The target was an RNase H type-1 domain-containing protein from Phytophthora.

Target sequence: MRRAVAVVEKALATPWVLRTDGIVATPTRYLLFFDGGSRGNPGPGGSGAVIVALGSTVVDCRVCWVASMSYAAKKTTNNVAENMGLLTGLRACQQHKWGPVHVVGDSQVIIRQQKSRIPPKATHLKSLYWQSRRLADQVRILSWQHHLRAFNTAADSLANVAMDSKHSIQQDPNVFPSAKWKETLAKAANDLAHWRENNPDEAPSGAGADPV

Starting antibody Fv, numbered sequentially along each chain: VH: EVQLQESGPSLVKPSQTLSLTCSVTGDSGSLVHWSWIRKFPGNKLEYMGYILLPGVPSYHPSLKSRISITRDTSKNQYYLQLNSVTTEDTATYYCARGRGRYWGQGTSVTVSS VL: DIVLTQSPATLSVTPGDSVSLSCRASQSKDNALHWYQQKSHESPRLLIKYASERASGIPSRFSGSGSGTDFTLSINSVETEDFGMYFCQQMDSTLATFGGGTKLEIK

Computed backbone of the complex, before any changes:
Amino acid sequence: MRRAVAVVEKALATPWVLRTDGIVATPTRYLLFFDGGSRGNPGPGGSGAVIVALGSTVVDCRVCWVASMSYAAKKTTNNVAENMGLLTGLRACQQHKWGPVHVVGDSQVIIRQQKSRIPPKATHLKSLYWQSRRLADQVRILSWQHHLRAFNTAADSLANVAMDSKHSIQQDPNVFPSAKWKETLAKAANDLAHWRENNPDEAPSGAGADPV
Amino acid sequence: EVQLQESGPSLVKPSQTLSLTCSVTGDSGSLVHWSWIRKFPGNKLEYMGYILLPGVPSYHPSLKSRISITRDTSKNQYYLQLNSVTTEDTATYYCARGRGRYWGQGTSVTVSS
Amino acid sequence: DIVLTQSPATLSVTPGDSVSLSCRASQSKDNALHWYQQKSHESPRLLIKYASERASGIPSRFSGSGSGTDFTLSINSVETEDFGMYFCQQMDSTLATFGGGTKLEIK
């Protein structure tokens, strides 16, 4: 009883988490931010993904997943790492049955390839493209949107942390709260605010929302 | 539709604190940048800062020592305080949603003895 | 600190003329540049976002172009309702900066 109340009070105090952890707010769609990079291009790589659950009102939102993935291979390119960020995010969506999904990245090339359904020419990128395409079709994509790097800062930060630490981690930051997520959550709040400002006509799904 | 309305004094004496209120209708506290912007005589605009969430403001560096932006979600309002004003703070003050997506009407403030 | 320089400071034209307004950033950044219009006794309104995207409800006679440090707002066939102030704004993840403005006035 006291522990459950403390969890609810903590969730309500979190700057952009709903007053109850998904019990009162039912997510109707999700927002995925992804990024990746490598040191040297090519070099050791990292990728980041942040998933935000969006509910039926404009205040119903919560970061439900963070991924910071390190790749030791010295041949990792920026394009490979960015594709791995997308793939990591879509896998989490598929595994948790999170859908439908708005996708945001700062790679114009990847966003265009997915929107047009035209795979890359390079053989090694084709495999990543088809893996992501299959997952995207399963979770149902609402939109593919390019943002400037200045507005995709949480995923970028997670990629850099992974490259520098050489450690991979994925988790729900509300279930595993830590001081290490404070900066990431603050950056995600800024990125989400920018997305909302650019998508003023995106309305929460009302009664009768389409099944996933 | 989102509407923003500034309120506060039109005249403030030098060295005093300027306090303004932005009242918001049509938006119940969306996670966006709730901004203050001012326009000086001569049509120069300055982005003063924003508040994203209670306790999460960001300020223009030149104002950082004397500005405070706060938010009361229960009243759907956010506030500007500017300490130690001078005649150079004479301006029209605007509140804005999303750094300029929606603007209030503006309120003229004169700093004069 | 980024400085946005707008030129000319004043542009006098006749309705029907086509005009271009310049905004120059002191440094190139991977950030957003927006254009605003402010008519007399009105609040500013967003015209162009991300250098070239018209905001919702903005007439097609307004267009934006440019990248890096040099940006242009173009108005094809100026109408009487277009006179007023025009500002560019550069925005990053933390703050925003406005240019000095261009006054578009009737000749």
């Amino acid at each position: 009883m006291r522990r459950a109340v403390a969890v609810v009070e903590k969730a309500l105090a979190t700057p952009w988490v709903l007053r109850t952890d998904g019990i009162v707010a039912t997510p109707t769609r999700y927002l995925l931010f992804f990024d990746g990079g490598s040191r040297g291009n090519p070099g050791p790589g990292g990728s980041g993904a942040v998933i935000v659950a969006l509910g039926s009102t404009v205040v119903d939102c919560r970061v439900c997943w963070v991924a910071s993935m390190s790749y030791a291979a010295k041949k990792t390119t920026n394009n490979v790492a960015e594709n791995m960020g997308l793939l990591t995010g879509l896998r989490a969506c598929q595994q948790h049955k999170w859908g439908p999904v708005h996708v945001v990245g700062d790679s114009q090339v990847i966003i265009r390839q997915q929107k047009s359904r035209i795979p890359p020419k390079a053989t090694h990128l084709k495999s990543l493209y088809w893996q992501s395409r299959r997952l995207a079709d399963q979770v149902r994509i609402l939109s593919w949107q390019h943002h400037l790097r200045a507005f995709n800062t949480a995923a970028d930060s997670l990629a850099n942390v992974a490259m520098d630490s050489k450690h991979s981690i994925q988790q729900d930051p509300n279930v595993f709260p830590s001081a290490k997520w404070k900066e990431t959550l603050a950056k995600a709040a800024n990125d989400l605010a920018h997305w909302r400002e650019n998508n003023p006509d995106e309305a929460p799904s009302g009664a009768g929302a389409d099944p996933v | 539709e989102v509407q923003l309305q500034e309120s506060g004094p039109s005249l403030v004496k030098p060295s005093q604190t300027l306090s303004l209120t932005c009242s918001v209708t049509g938006d119940s506290g969306s996670l966006v940048h709730w901004s203050w912007i001012r326009k000086f005589p001569g049509n120069k605009l300055e982005y003063m800062g924003y508040i994203l969430l209670p306790g999460v403001p960001s300020y223009h560096p030149s104002l950082k020592s004397r500005i405070s932006i706060t938010r009361d979600t229960s009243k759907n309002q956010y506030y500007l305080q500017l300490n130690s004003v001078t005649t150079e703070d004479t301006a029209t003050y605007y509140c804005a949603r999303g750094r300029g997506r929606y603007w209030g009407q503006g309120t003229s403030v004169t700093v004069s003895s | 600190d980024i400085v946005l320089t707008q030129s000319p400071a004043t542009l006098s034209v006749t309705p029907g003329d086509s005009v271009s307004l310049s905004c120059r950033a002191s440094q190139s950044k991977d950030n957003a540049l927006h254009w605003y219009q402010q008519k007399s006794h009105e609040s500013p309104r967003l015209l162009i976002k991300y250098a070239s995207e018209r905001a919702s409800g903005i007439p097609s006679r307004f267009s934006g172009s440019g990248s890096g440090t040099d940006f242009t707002l173009s108005i094809n066939s100026v109408e009487t309702e277009d006179f007023g102030m025009y500002f560019c704004q550069q925005m990053d993840s933390t703050l925003a900066t406005f240019g000095g403005g261009t006054k578009l006035e009737i000749k």

All structures and binding outcomes described here were computed, not measured.

## Variant 1

The first variant combined VH R101L with VL M91F. VH R101, in CDR-H3, grazed target E197 and P200, while VL M91, in CDR-L3, rested against target F151. The variant was predicted to perform on a par with the starting design, which remained the running best. VH L101 lay against target E197, and VL F91 kept the contact with target F151, suggesting that this aromatic ring accepted more than one hydrophobic partner.

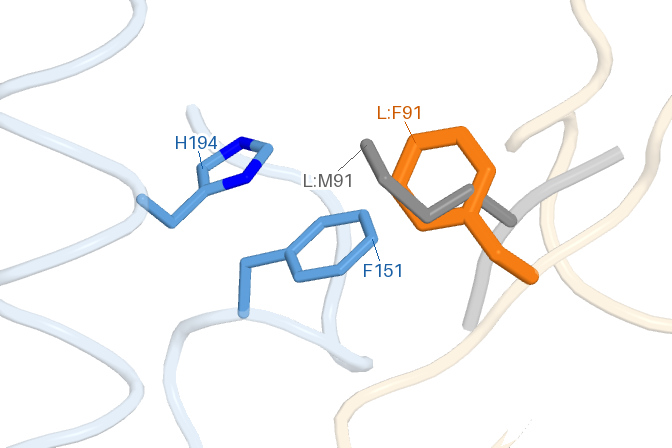
VL M91F beside target F151 and H194, with the old side chain gray, the new one orange and target residues blue. Only one of the repeated predictions is pictured each time, with dashes for its possible hydrogen bonds; the text follows the consensus of the predictions, so the two can differ.

## Variant 2

VH L31G was paired with VL S93F. VH L31, in CDR-H1, lay against target W16 and L192, and VL S93, in CDR-L3, brushed target A150, F151, T153 and N190. The variant lost much of its predicted affinity and was dropped. It could not be placed reliably on the target. Glycine may have left a hydrophobic patch uncovered, or phenylalanine may have crowded a site suited to serine.

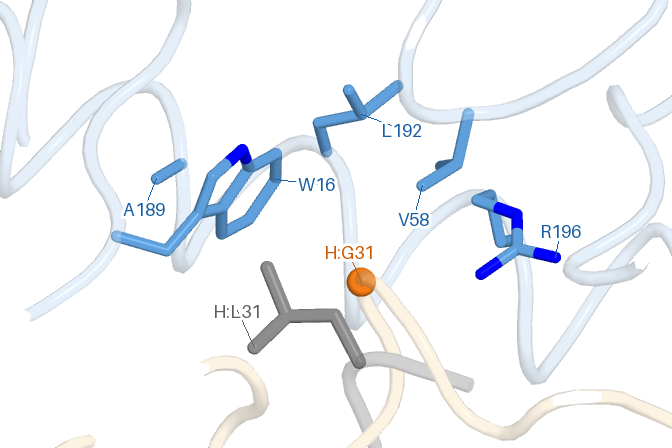
VH L31G with target W16, V58, A189, L192 and R196.

## Variant 3

Both substitutions, D30E and S93K, were in VL. D30, in CDR-L1, contacted target L148 and R149 and hydrogen-bonded to the latter's backbone, whereas S93 made only light contacts. Predicted target engagement fell far below that of the running best. VL E30 kept the backbone bond and the contact with target L148 but no longer rested on R149, and VL K93 met target A150. The longer side chains may have suited this loop poorly, although such modest contact changes did not explain so large a loss.

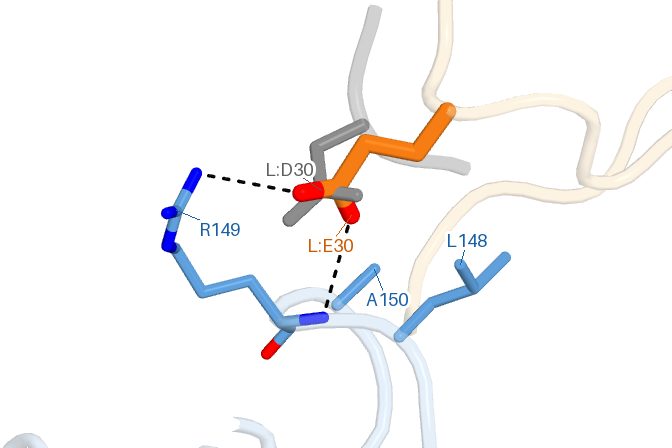
VL D30E with target L148, R149 and A150.

## Variant 4

VH L31E replaced the leucine adjoining target W16 and L192, and VL A32V enlarged a CDR-L1 alanine that sat against target F151. Versus the running best, this variant was predicted to be a far weaker binder. No dependable binding mode emerged. Burying a carboxylate among hydrophobic residues would be costly, and the branched valine may also have lacked room.

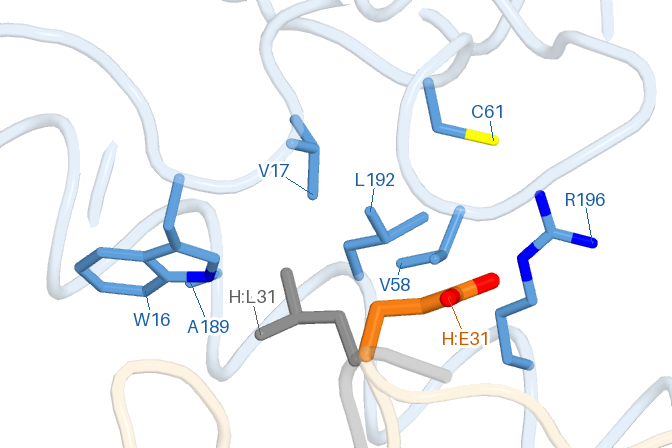
VH L31E with target W16, V17, V58, C61, A189, L192 and R196.

## Variant 5

This variant carried VH V56I and VH R101H. V56, in CDR-H2, had no persistent target contact, and R101 only skimmed target E197 and P200. With both in place, predicted binding was stronger, and the variant became the running best. The binder shifted on the target, and VH H101 settled against target E197, while VH I56 still made no steady contact. The compact imidazole may have fitted beside the glutamate better than a flexible arginine. However, leucine had also reached that residue without a net gain in variant 1, and neither substitution was tested alone.

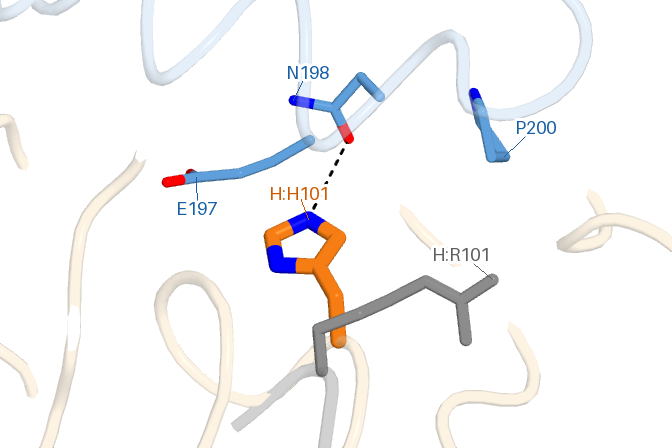
VH R101H with target E197, N198 and P200.

## Variant 6

VH L31I and VH P54K were made on the new running best. L31 now contacted target A189 and L192, and P54, in CDR-H2, lightly touched target P15. With these substitutions included, the binder was expected to underperform the running best by a wide margin. Its position on the target was uncertain. Isoleucine branches closer to the backbone than leucine and may have fitted poorly, while removing proline may have loosened CDR-H2.

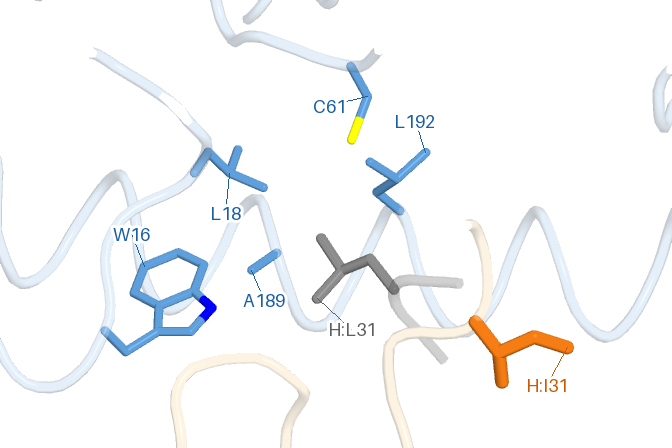
VH L31I, overlaid on the earlier design's pose, with target W16, L18, C61, A189 and L192.

## Variant 7

VH L31I, at the contact with target A189 and L192, was next combined with VL S93A. The serine lay at the edge of target A150, F151 and N190. This form was predicted to perform far worse than the running best, and again no reliable complex was obtained. Because serine to alanine is a small change, suspicion fell on the shared isoleucine, although a role for the serine hydroxyl was not excluded.

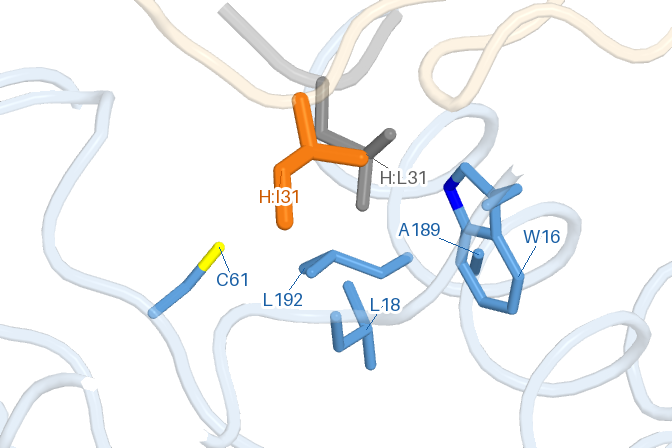
VH L31I from this variant, laid onto the earlier design's pose, with target W16, L18, C61, A189 and L192.

## Variant 8

VH G26S altered a CDR-H1 glycine with no steady target contact, and VL A32F replaced the alanine against target F151. The variant suffered a large loss of predicted affinity. The binder moved, and VL F32 lay against target H146, H147 and L148 instead of F151, while VH S26 stayed clear of the interface. The ring was probably too large for the alanine's space, consistent with the result for valine in variant 4.

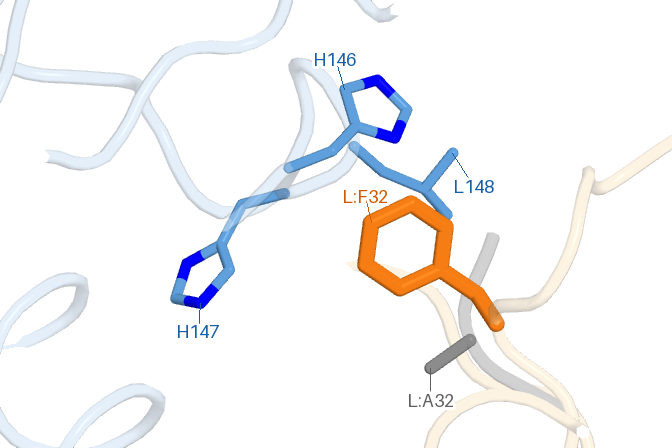
VL A32F with target H146, H147 and L148, the old binder laid onto the new pose.

## Variant 9

VH R99Y was combined with VL Y50E. VH R99, in CDR-H3, grazed target E197. VL Y50, in CDR-L2, contacted target L148, H194 and N198 and hydrogen-bonded to the last two. Modelled target engagement was greatly reduced relative to the running best. VL E50 retained only the contact with target L148, and VH Y99 merely brushed target F151 and E197. The likeliest cause was loss of the VL tyrosine, whose ring and hydroxyl could span a target loop and helix in a way that glutamate could not.

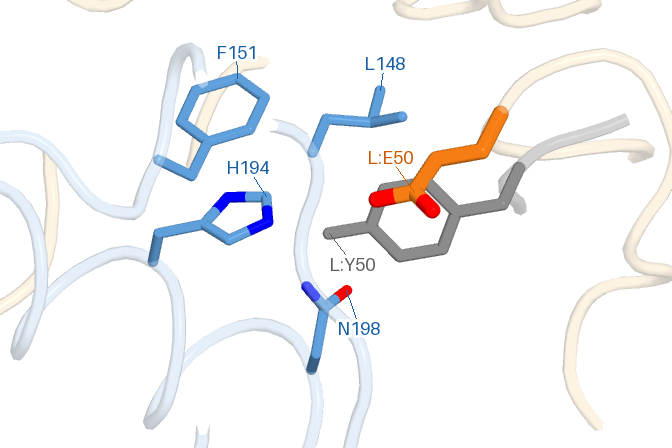
VL Y50E with target L148, F151, H194 and N198.

## Variant 10

The next substitutions were VH Y50T and VL D92E. VH Y50, in CDR-H2, hydrogen-bonded to target N190, and VL D92, in CDR-L3, lightly touched target A150 and F151. Versus the running best, the variant was computed to bind far more weakly. VH T50 lost steady contact, presumably being too short, and VL E92 only skimmed target F151. Elsewhere, VH L52 gained a contact with target A193 and VH R99 formed a salt bridge with target E197, but these evidently did not compensate.

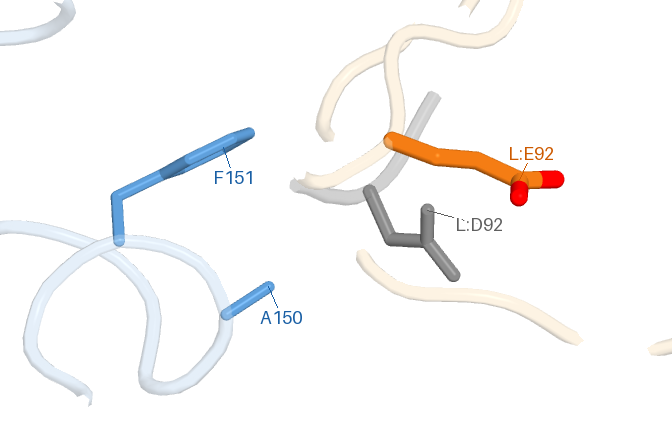
VL D92E with target A150 and F151.

## Variant 11

VH L52P replaced a CDR-H2 leucine lying on helical target residues A189 and N190. VL S93G removed the side chain bordering target A150, F151 and N190. With both in place, predicted binding was far weaker than for the running best, and no well-defined pose was found. Proline may have distorted CDR-H2 while giving up the leucine's contact surface, and glycine may have made CDR-L3 too flexible.

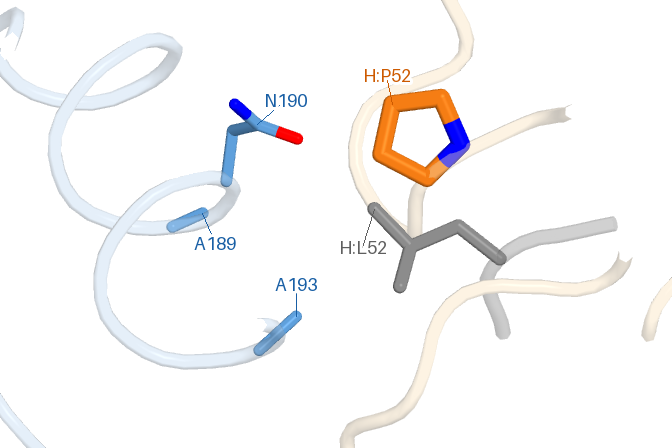
VH L52P with target A189, N190 and A193.

## Variant 12

VH V32Y and VH R99S both changed neighbors of target E197, which V32 in CDR-H1 contacted closely and R99 only marginally. Carrying this pair, the binder was expected to fall far short of the running best. It could not be positioned with confidence. Tyrosine may have been too bulky for the valine's site, and serine removed a positive charge near the glutamate, as tyrosine had in variant 9.

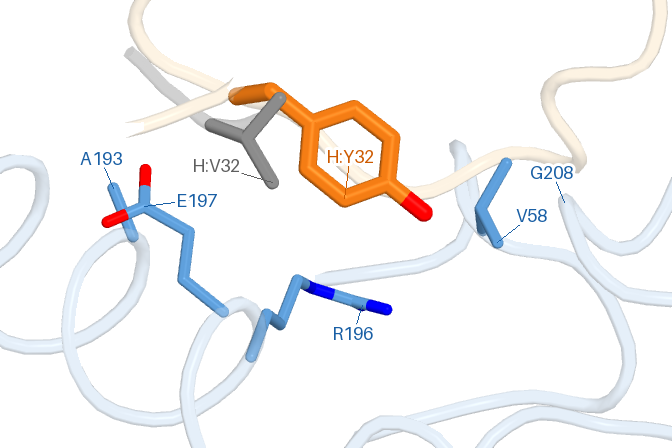
VH V32Y, overlaid on the earlier design's pose, with target V58, A193, R196, E197 and G208.

## Variant 13

VH P57T changed a CDR-H2 proline without steady target contact, and VL M91I changed the methionine against target F151. This form was predicted to perform better than the running best and replaced it. VL I91 kept the contact with target F151, and VH T57 stayed off the target, but the adjacent VH I56 now reached target A186. Removing proline may have let CDR-H2 settle onto the helix, and isoleucine may have offered a more rigid hydrophobic surface than methionine. Their contributions were not separated.

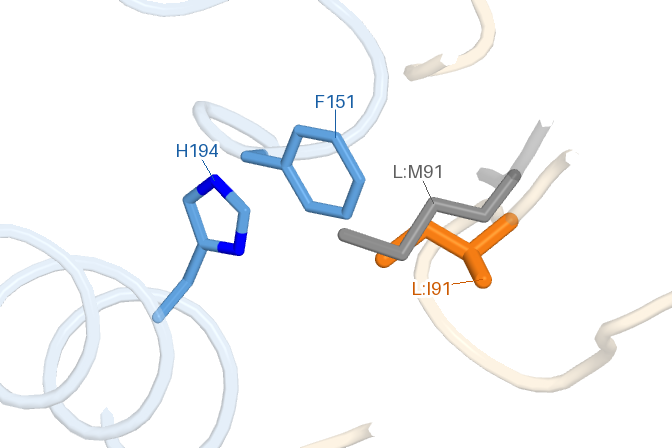
VL M91I with target F151 and H194.

## Variant 14

On this background, VH L31I was paired with VL N31S. VH L31 now contacted target C61, A189 and L192, while VL N31, in CDR-L1, brushed target L148 and A150. The variant's predicted affinity dropped sharply, and its pose was unresolved. The same result had now accompanied VH L31I with three different partners, strongly suggesting that this site depended on leucine's shape as well as its hydrophobicity.

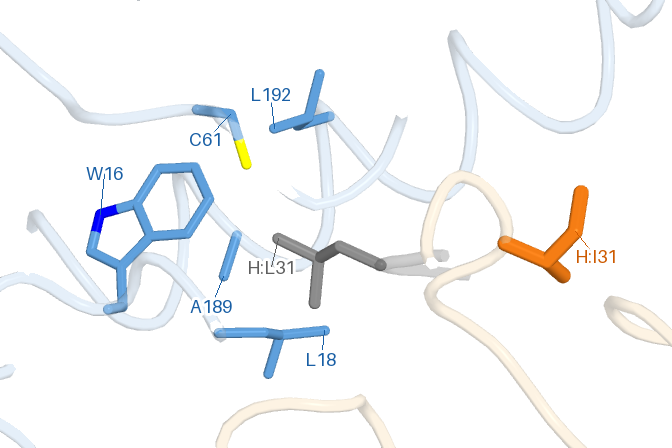
VH L31I, laid onto the preceding design's pose, with target W16, L18, C61, A189 and L192.

## Variant 15

VH S30T was combined with VL D30Y. VH S30, in CDR-H1, rested against target V58, and VL D30 by now only grazed target L148, R149 and A150. Predicted target engagement was reduced relative to the running best. VH T30 lost the contact with target V58 and only skimmed V59 and R196, while VL Y30 lay against target R149. The added methyl may have disturbed a close fit, or the new ring may not have made up for losing a negative charge near the arginine.

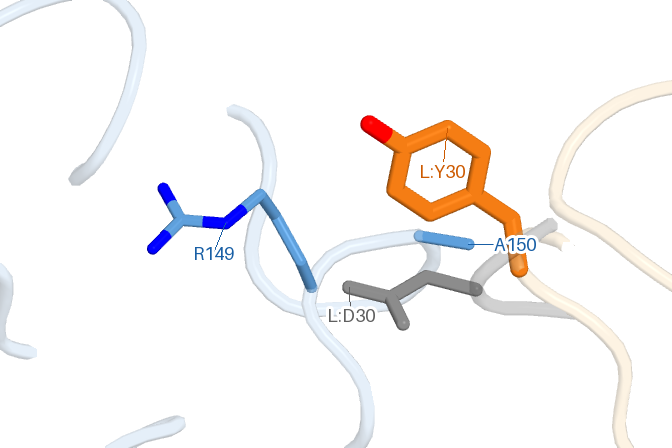
VL D30Y with target R149 and A150.

## Variant 16

VH L31A shortened the leucine against target C61, A189 and L192, and VH Y50N replaced the tyrosine bonded to target N190. Versus the running best, the variant was predicted to be the weaker binder. VH A31 only brushed target V58, A193 and R196, and VH N50 made no steady contact. VH H33 also stopped resting on target E197, VL Y50 left target L148, and the VL S93 backbone lost a hydrogen bond to target N190. Shortening two anchors probably loosened the whole interface, although the contacts did not explain why the loss was milder than in other variants at these positions.

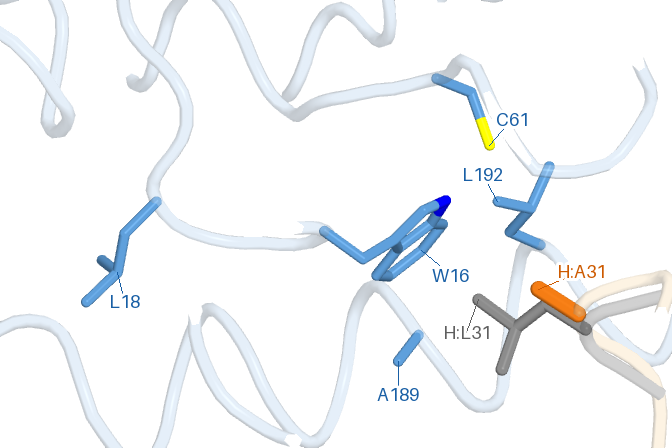
VH L31A with target W16, L18, C61, A189 and L192.

## Variant 17

This variant carried VH H33R and VH P54F. H33, in CDR-H1, hydrogen-bonded to target N190 and E197, made a further backbone bond with E197, and lay against A193 and E197. P54 had no steady contact. With both substitutions in place, predicted binding was far weaker than for the running best.

VH R33 kept the bond to target N190 and formed a salt bridge with E197, but lost the backbone bond. VH F54 reached target A189. The binder shifted, breaking the contacts of VH S30, VH V32 and VL Y50 with target V58, E197 and L148, respectively. VH L31 met target R196, but VH R97 also approached that like charge. The larger side chains probably displaced the binder at a cost exceeding the value of their new contacts.

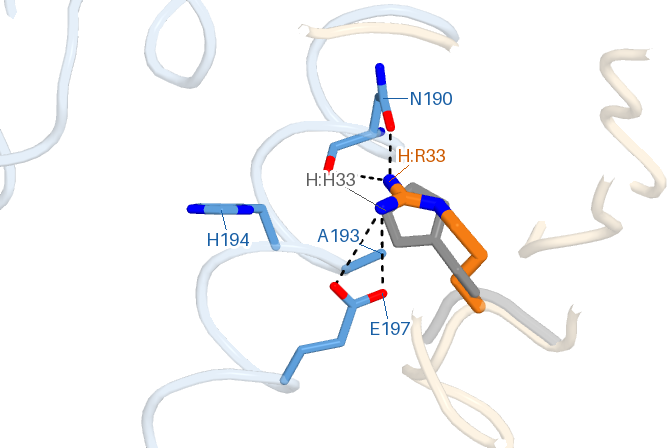
VH H33R with target N190, A193, H194 and E197.

## Final design and target preferences

Variant 13 was the best design overall. It carried VH V56I, P57T and R101H together with VL M91I, had a confidently modelled interface, and was predicted to bind far better than the starting design.

Final sequence: VH: EVQLQESGPSLVKPSQTLSLTCSVTGDSGSLVHWSWIRKFPGNKLEYMGYILLPGITSYHPSLKSRISITRDTSKNQYYLQLNSVTTEDTATYYCARGRGHYWGQGTSVTVSS VL: DIVLTQSPATLSVTPGDSVSLSCRASQSKDNALHWYQQKSHESPRLLIKYASERASGIPSRFSGSGSGTDFTLSINSVETEDFGMYFCQQIDSTLATFGGGTKLEIK

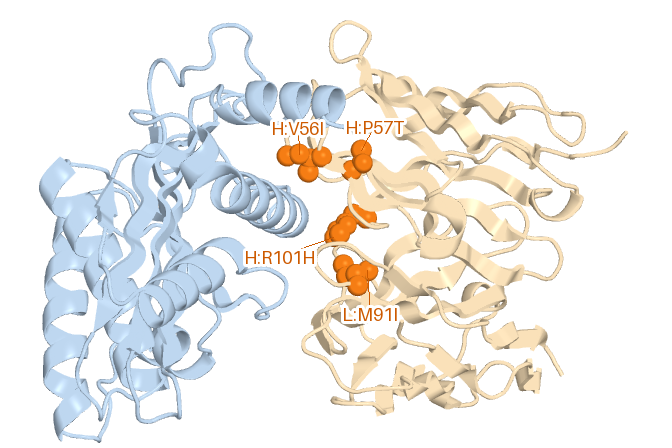
The final complex, with the target pale blue, the binder pale orange and side chains that differ from the start as orange spheres.

Although substitutions were always tested in pairs, the predictions favored a close fit along the target helix from A186 to N198. On its hydrophobic surfaces, they favored leucine at VH 31 against target C61, A189 and L192, leucine at VH 52 against target A189 and N190, and isoleucine at VH 56 against target A186. Its polar groups were best met by hydrogen-bonding rings: VH H33 for target N190 and E197, VH Y50 for target N190, and VL Y50 for target H194 and N198. Compact VH V32 and H101 flanked target E197. In the neighboring loop, target F151 was best matched by a small residue at VL 32 and a hydrophobic one at VL 91, with serine retained nearby at VL 93.

The predictions disfavored replacing VH L31, even with isoleucine, shortening either Y50, placing proline at VH 52, and adding bulk at VH 32, VH 33 or VL 32. New salt bridges to target E197 did not rescue designs that had lost existing hydrogen bonds.